# Substitutions in a minibinder against a DUF1330 domain-containing protein

The target is a DUF1330 domain-containing protein from Gammaproteobacteria, or possibly one domain of it: MKALMIIQASITDLEKFKAYSAKAPSVVQQFGGKYVCIRTESEQLEGDNDSRKIVISEWPSMDAARKFWHSHEYQEIKKLRKDAATINVYLVEKN

The starting design is a minibinder of 86 residues: SDEEKRRQLRRPIRRNLKKIAKEAKKDPQFDKESVKRMEEAAKEKDKEKAVDKMVDIFMEIIEEKEKKGEKGPFETVMMFLLLLNN

Computed backbone of the complex, before any changes:
Amino acid sequence: MKALMIIQASITDLEKFKAYSAKAPSVVQQFGGKYVCIRTESEQLEGDNDSRKIVISEWPSMDAARKFWHSHEYQEIKKLRKDAATINVYLVEKN
Amino acid sequence: SDEEKRRQLRRPIRRNLKKIAKEAKKDPQFDKESVKRMEEAAKEKDKEKAVDKMVDIFMEIIEEKEKKGEKGPFETVMMFLLLLNN
Repeated sequence: MKALMIIQASITDLEKFKAYSAKAPSVVQQFGGKYVCIRTESEQLEGDNDSRKIVISEWPSMDAARKFWHSHEYQEIKKLRKDAATINVYLVEKN
Repeated sequence: SDEEKRRQLRRPIRRNLKKIAKEAKKDPQFDKESVKRMEEAAKEKDKEKAVDKMVDIFMEIIEEKEKKGEKGPFETVMMFLLLLNN
């Protein structure tokens, strides 16, 4: 069963976030992830106002996505975005 | 596919045409020759021709990096472009 990693982010320090964003796609692909949606324009249809940008990646399994998230490689680049964005990350199994 | 990548590149390029070369100069993924080509493309007075030239430049960069075995060059370029929107 494939998995989706869903990210909602609002950038608070653009220069720090650029350093992260320059490295993240390589690590995602290294661990078998594929971006489905990268900060494309979104339209909020209902709910409290939420202007955060959406990034969605697809993974061959929940376990593959977990291995990526907990990998040394990802955790090192994650430090580059510390204090650079307000972010929620969800991992869900795809039907 | 190359056609799909070109299609995805067009909108953020069109939206950010005036900023691309300046911001690319600061970004280590782009060498000086590529930035020079972006500067020249941005001088094109016909906006859609400028966009076409810029798409070609980014596609060449992506293809060269893919040939070298780099992982995710299309996505890295896309993130660069989309962050210009602020």

## The site

Helices and strands both contribute to the target's surface. Its helical part runs from L14, F17 and K18, past S21, A22 and P25, to the polar S26, Q29 and Q30. Alongside lie strand residues such as Y35 and I38, and the charged loop residues R39 and E41.

The binder lays its fourth helix on this surface, presenting E75, T76, M79, L82 and L83. In the preceding loop, K71 and G72 meet the target around Q29. From the binder's first helix, R15 and E23 form salt bridges with target E41 and K18, respectively.

All structures and binding outcomes here are computed predictions, and none has been measured. Each trial alters the best design so far, called the template, and is compared with it.

## Trial 1: K71Q+M79W

Binder K71 lies against target Q29 and Q30, while M79 rests on target S21, P25, Y35 and I38. With glutamine and tryptophan in their places, the design scores above the start and becomes the template.

W79 keeps the methionine's partners and extends to target F17, R39 and V55. Q71 touches target S26 and Q29, and binder E75 loses target I38. The broad indole probably fills the space between helix and strands more fully, although this trial cannot divide the credit between the substitutions.

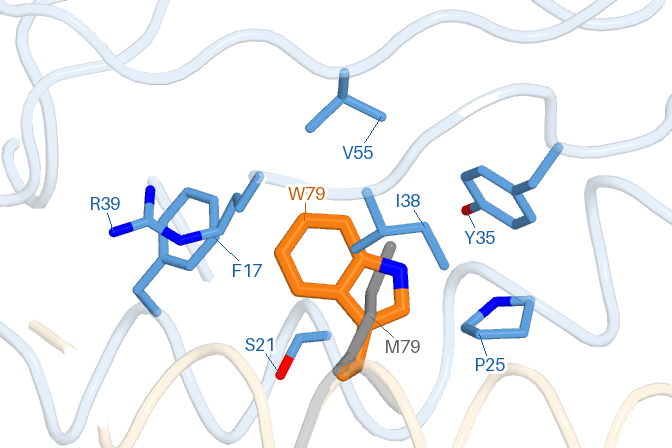
M79W among target F17, S21, P25, Y35, I38, R39 and V55, with the old side chain gray, the new one orange and the target's residues blue. Only one of the repeated predictions is pictured each time, with dashes for its possible hydrogen bonds; some don't hold up in repeat predictions, and the text doesn't count them.

## Trial 2: E75A+N86E

Binder E75 touches target P25 and Y35, and the terminal N86 only grazes target L14 and R39. Predicted affinity rises with this pair of substitutions, and both are carried forward.

A75 retains the same neighbours. E86 settles against target I11 and L14 and forms a salt bridge with R39, while a bridge between binder R11 and target E41 is lost. The gain may come from the new charge pair, from removing a carboxylate beside largely nonpolar rings, or from both.

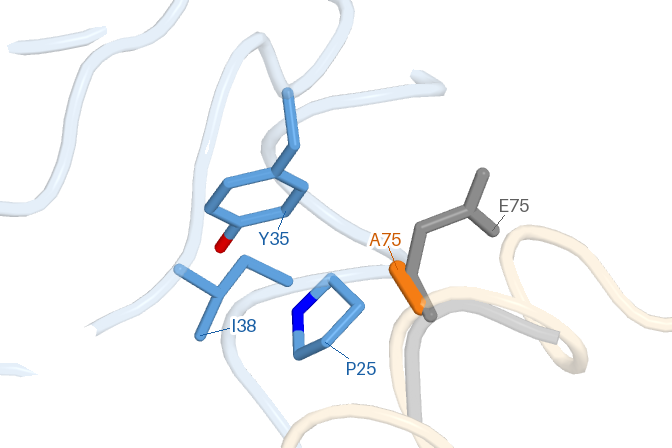
E75A beside target P25, Y35 and I38.

## Trial 3: T76R

Arginine replaces binder T76, whose partner is target A22. The variant scores about level with the template, so threonine stays.

R76 reaches target P25 as well as A22. Neither offers a complementary charge, which may be why the longer reach brings no evident benefit.

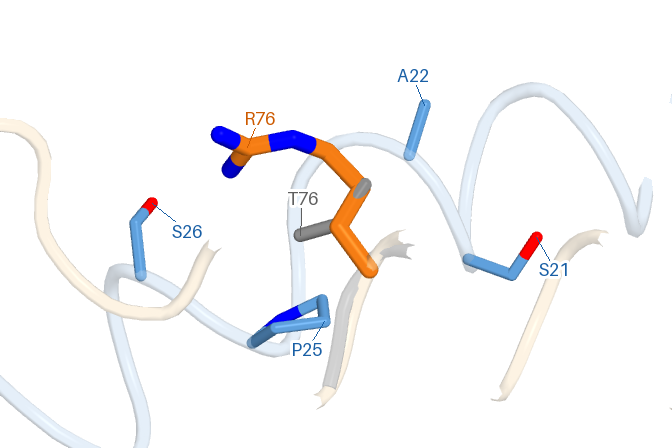
T76R with target S21, A22, P25 and S26.

## Trial 4: E86I

Binder E86, which touches target I11 and L14 and pairs with R39, becomes isoleucine. Predicted affinity falls steeply, and the template is unchanged.

I86 keeps the nonpolar contacts and adds target K53, and binder L83 gains target L14. However, the salt bridge disappears, binder W79 loses target R39, and binder R11 now lies close to that arginine. The glutamate therefore seems both to hold R39 in place and to offset positive charges that would otherwise repel.

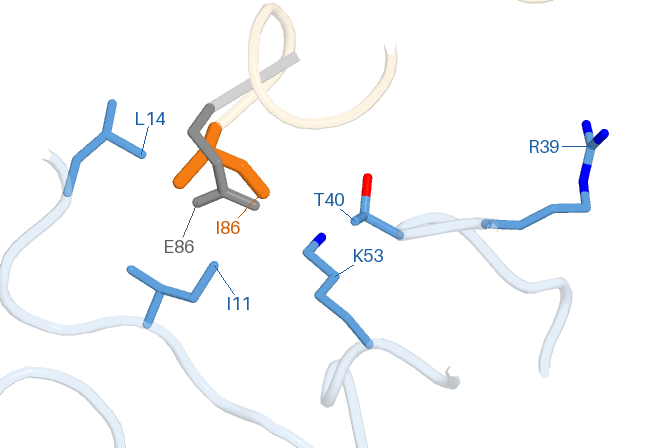
E86I with target I11, L14, R39, T40 and K53.

## Trial 5: Q71T+A75W

In the current template, binder Q71 lies along target S26, Q29 and Q30, and A75 faces target P25 and Y35. The variant with threonine and tryptophan is expected to be a weaker binder and is set aside.

T71 makes a hydrogen bond to target S26 but gives up the glutamine's broader contact. W75 reaches target I38, while binder W79 loses target Y35. Tryptophans one helical turn apart may compete for the same surface, though the shorter residue at 71 could also be responsible.

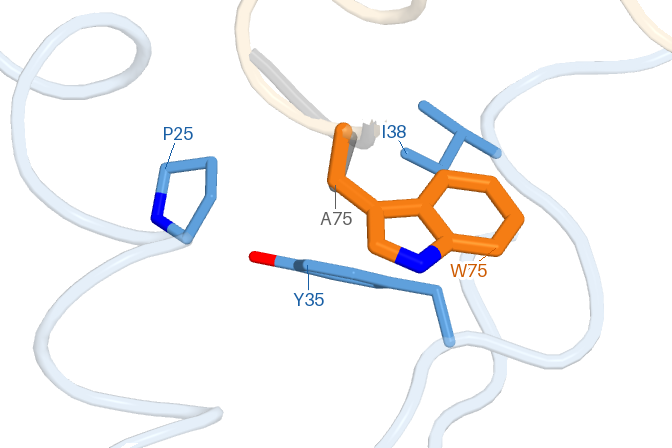
A75W next to target P25, Y35 and I38.

## Trial 6: Q71N+W79E

Binder Q71, beside target S26, Q29 and Q30, is shortened to asparagine. Glutamate replaces W79, which spans the target pocket around F17, P25, I38 and V55 and here also hydrogen-bonds to Y35. The result scores far below the template, and neither substitution is kept.

E79 touches only target S21 and I38, N71 loses target Q30, and the bridge from binder R15 to target E41 breaks. Putting a small, charged group in a largely hydrophobic pocket is the likeliest cost, but its effect is not isolated.

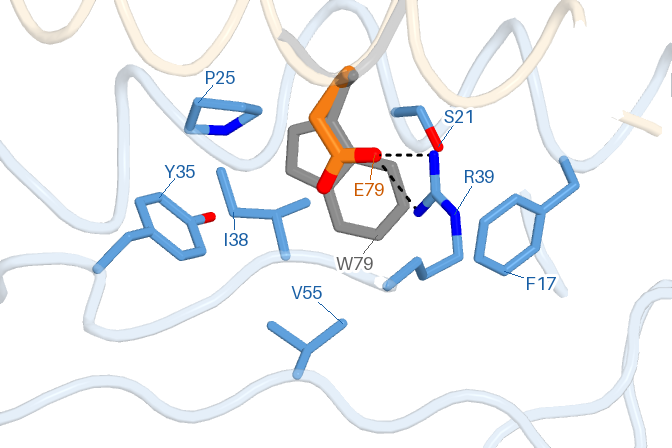
W79E amid target F17, S21, P25, Y35, I38, R39 and V55.

## Trial 7: L83I+E86K

Binder L83 leans on target F17 and K18, while E86 joins target I11, L14 and R39. With isoleucine and lysine substituted, the design is expected to be a much weaker binder, and the template stands.

The complex cannot be modelled reliably, so no new contacts can be assigned. Lysine plausibly turns attraction to target R39 into repulsion. The β-branched isoleucine may also suit the helix less well than leucine does.

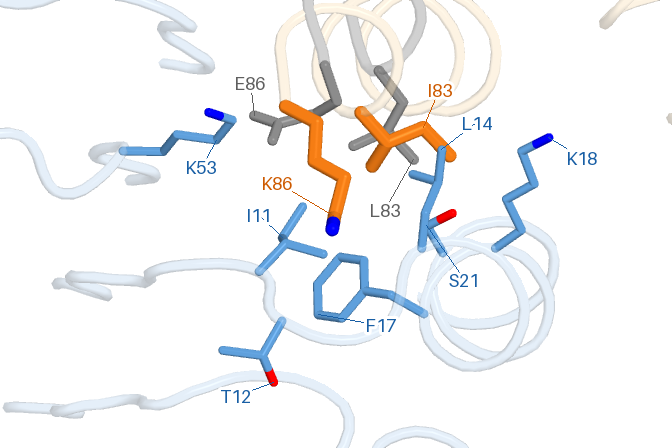
L83I+E86K with target residues including I11, L14, F17, K18 and K53.

## Trial 8: L82V

Binder L82, in contact with target I38, is trimmed to valine. This design scores above the template and takes its place.

V82 touches target R39 instead of I38. Elsewhere, binder T76 loosens from target A22 and W79 from target Y35. A smaller side chain might accommodate R39 more comfortably, but the contacts do not clearly explain the gain.

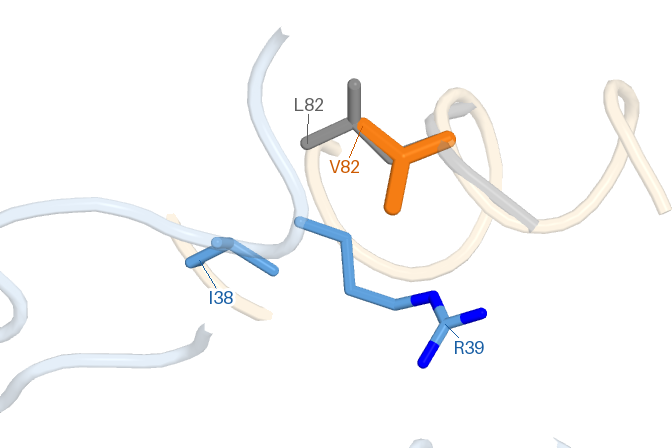
L82V beside target I38 and R39.

## Trial 9: Q71L

Leucine takes the place of binder Q71 against target S26, Q29 and Q30. Predicted affinity rises, and L71 enters the template.

The partners are unchanged, which suggests that the character of the contact matters. Although the target's glutamines have polar tips, their methylene groups offer a nonpolar surface. Leucine may cover it without the cost of stripping water from an amide of its own.

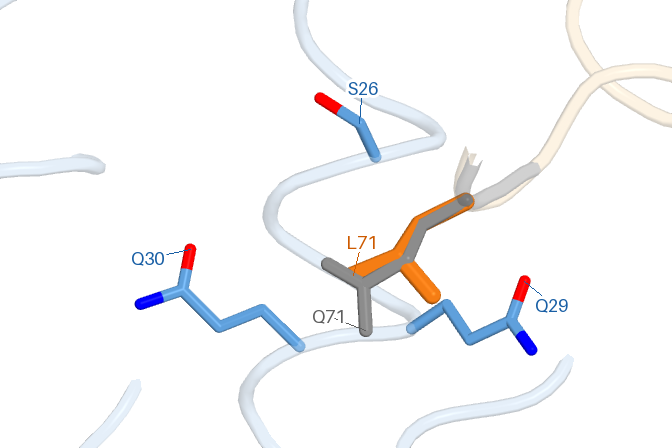
Q71L with target S26, Q29 and Q30.

## Trial 10: L71I+T76I

Binder L71 covers target S26, Q29 and Q30, whereas T76 now only brushes target A22 and P25. Changing both to isoleucine gives a design that scores below the template and is not adopted.

I76 makes fuller contact with A22 and P25. I71, however, loses Q30, and the backbone hydrogen bond from binder G72 to target Q29 disappears. Branching near the backbone at 71 may disturb the loop, though a cost at 76 cannot be excluded.

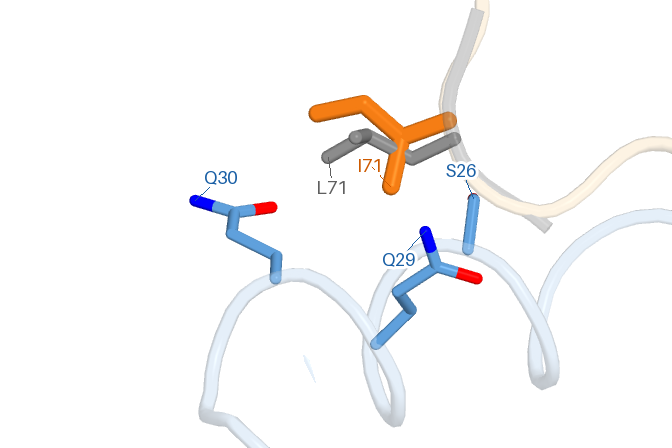
L71I against target S26, Q29 and Q30.

## Trial 11: G72D

Binder G72, whose backbone hydrogen-bonds to target Q29, becomes aspartate. Predicted affinity is essentially unchanged, and the template keeps glycine.

D72 preserves the hydrogen bond and adds contact with target P25 and Q29. A backbone interaction need not depend on the side chain, which probably accounts for the tolerance.

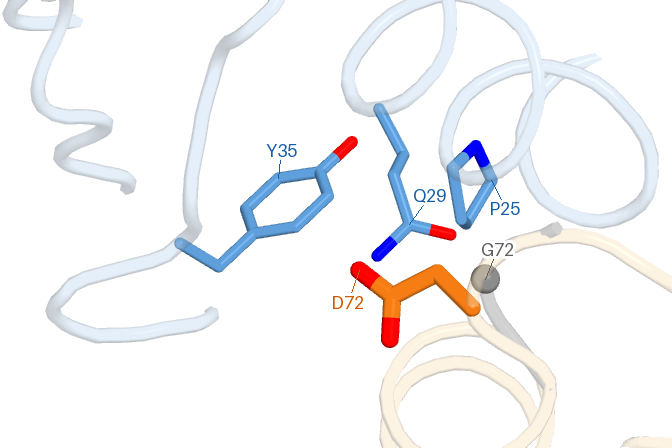
G72D near target P25, Q29 and Y35.

## Trial 12: R15H+L71I

Histidine replaces binder R15, the salt-bridge partner of target E41, and isoleucine replaces L71 beside target S26, Q29 and Q30. A weaker binder is expected, so the template remains.

H15 has no consistent target contact, as might be anticipated for a shorter, mostly uncharged residue. I71 again misses Q30. That recurring loss casts suspicion on isoleucine, but the broken salt bridge is also a plausible cause.

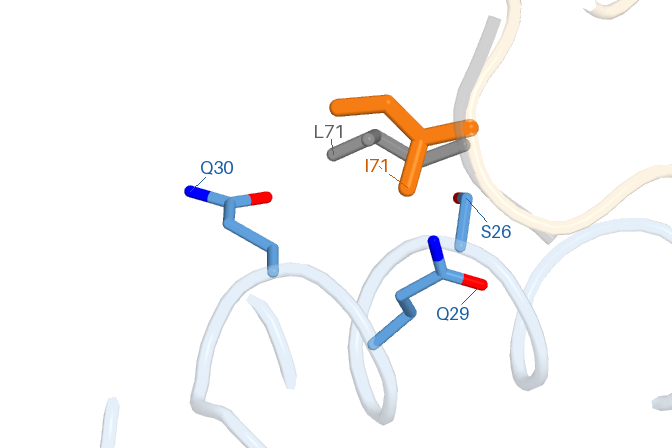
L71I and the target residues S26, Q29 and Q30.

## Trial 13: W79I+L83F

Binder W79 contacts target F17, S21, P25, Y35, I38, R39 and V55, and L83 contacts target L14, F17 and K18. Substituting isoleucine and phenylalanine in effect moves the aromatic group one turn along the helix. Predicted affinity falls sharply, and the pair is discarded.

No dependable binding arrangement emerges. Isoleucine may underfill the pocket and phenylalanine may crowd its neighbours, but there are no contacts against which to check either idea.

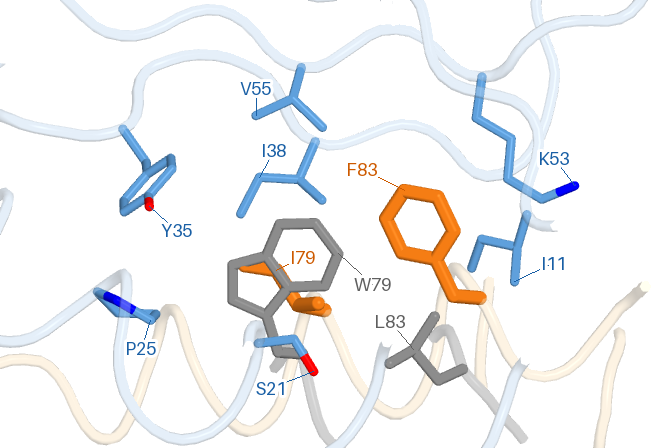
W79I+L83F with target residues including S21, P25, Y35, I38 and V55.

## Trial 14: E86V

Valine replaces binder E86 at its contact with target I11 and L14 and its salt bridge with R39. The variant scores far below the template, which is retained.

V86 still touches I11 and L14, but the pattern seen with isoleucine returns: the bridge is gone, binder W79 loses target R39, and binder R11 sits near that like charge. Together, these single substitutions argue that nonpolar contact cannot stand in for the carboxylate.

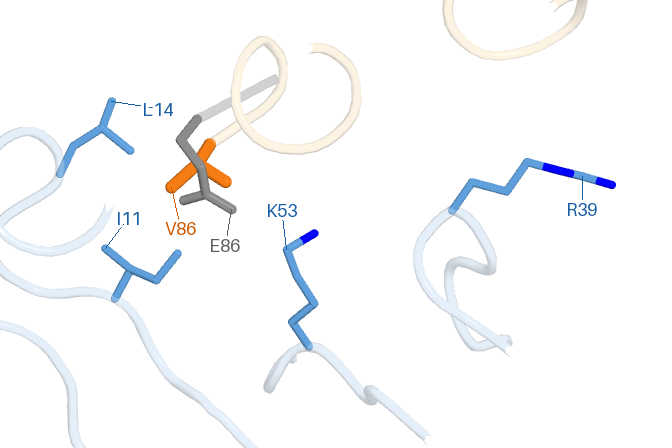
E86V with target I11, L14, R39 and K53.

## Trial 15: E23N+L71F

Binder E23 pairs with target K18, and L71 rests against target S26, Q29 and Q30. With asparagine and phenylalanine at these positions, predicted affinity falls, and neither is carried forward.

N23 makes only marginal contact with K18, whereas F71 keeps all of the leucine's partners. The lost salt bridge is the more visible explanation, although the rigid ring could also fit less well.

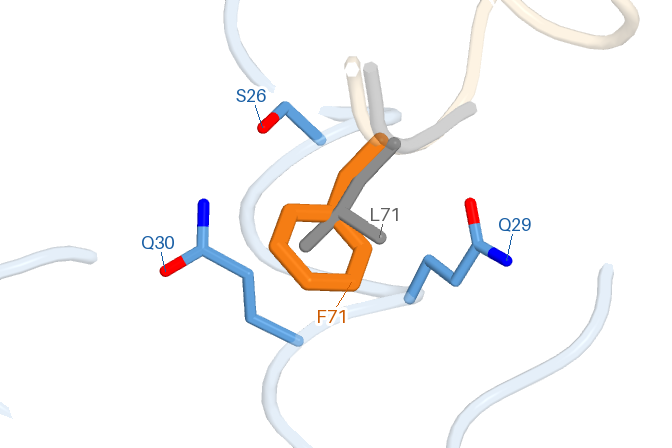
L71F alongside target S26, Q29 and Q30.

## Trial 16: W79I

Isoleucine alone replaces binder W79 in the pocket lined by target F17, S21, P25, Y35, I38, R39 and V55. The design is expected to be a weaker binder, and tryptophan stays.

I79 reaches only P25 and I38, and a new contact between binder L83 and target R39 does not make up the difference. The pocket appears to need size and shape as well as hydrophobicity. The fall is smaller than in trial 13, suggesting that L83F adds a penalty of its own, at least alongside I79.

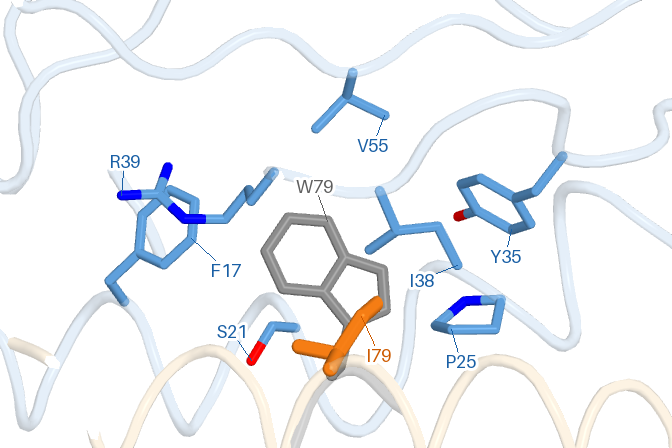
W79I among target F17, S21, P25, Y35, I38, R39 and V55.

## The final design: K71L+E75A+M79W+L82V+N86E

The template from trial 9 is the best design overall. It scores far above the start, and its interface is predicted with confidence.

Its sequence is: SDEEKRRQLRRPIRRNLKKIAKEAKKDPQFDKESVKRMEEAAKEKDKEKAVDKMVDIFMEIIEEKEKKGELGPFATVMWFLVLLNE

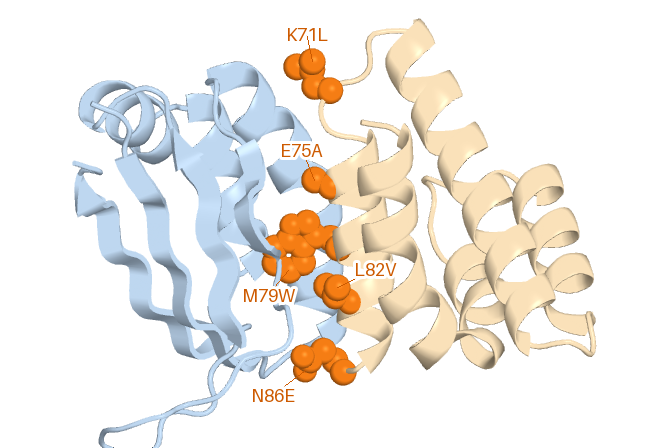
The whole final complex, with the target pale blue, the binder pale orange and the side chains that differ from the start as orange spheres.

## What this target wants from a binder

The predictions favor an interface built around binder positions 79 and 86. Tryptophan at 79 spans the pocket between the target's helix and strands, while glutamate at 86 pairs with target R39 and lies against I11 and L14. Leucine is preferred to glutamine at binder position 71, over target S26, Q29 and Q30, and valine to leucine at 82, beside target R39. Single substitutions support each of these choices.

With less certainty, because the evidence comes from paired substitutions, the predictions favor a small alanine at 75, leucine at 83, and the salt bridges from binder R15 and E23 to target E41 and K18. The binder tolerates aspartate at 72 and arginine at 76, but their added contacts bring no predicted gain.

The clearest things to avoid are a nonpolar residue in place of the glutamate at 86 and a smaller side chain at 79. Designs with a positive charge at 86, bulky aromatics at 75 or 83, or β-branching at 71 also score lower, though each carries a second substitution that may share the blame.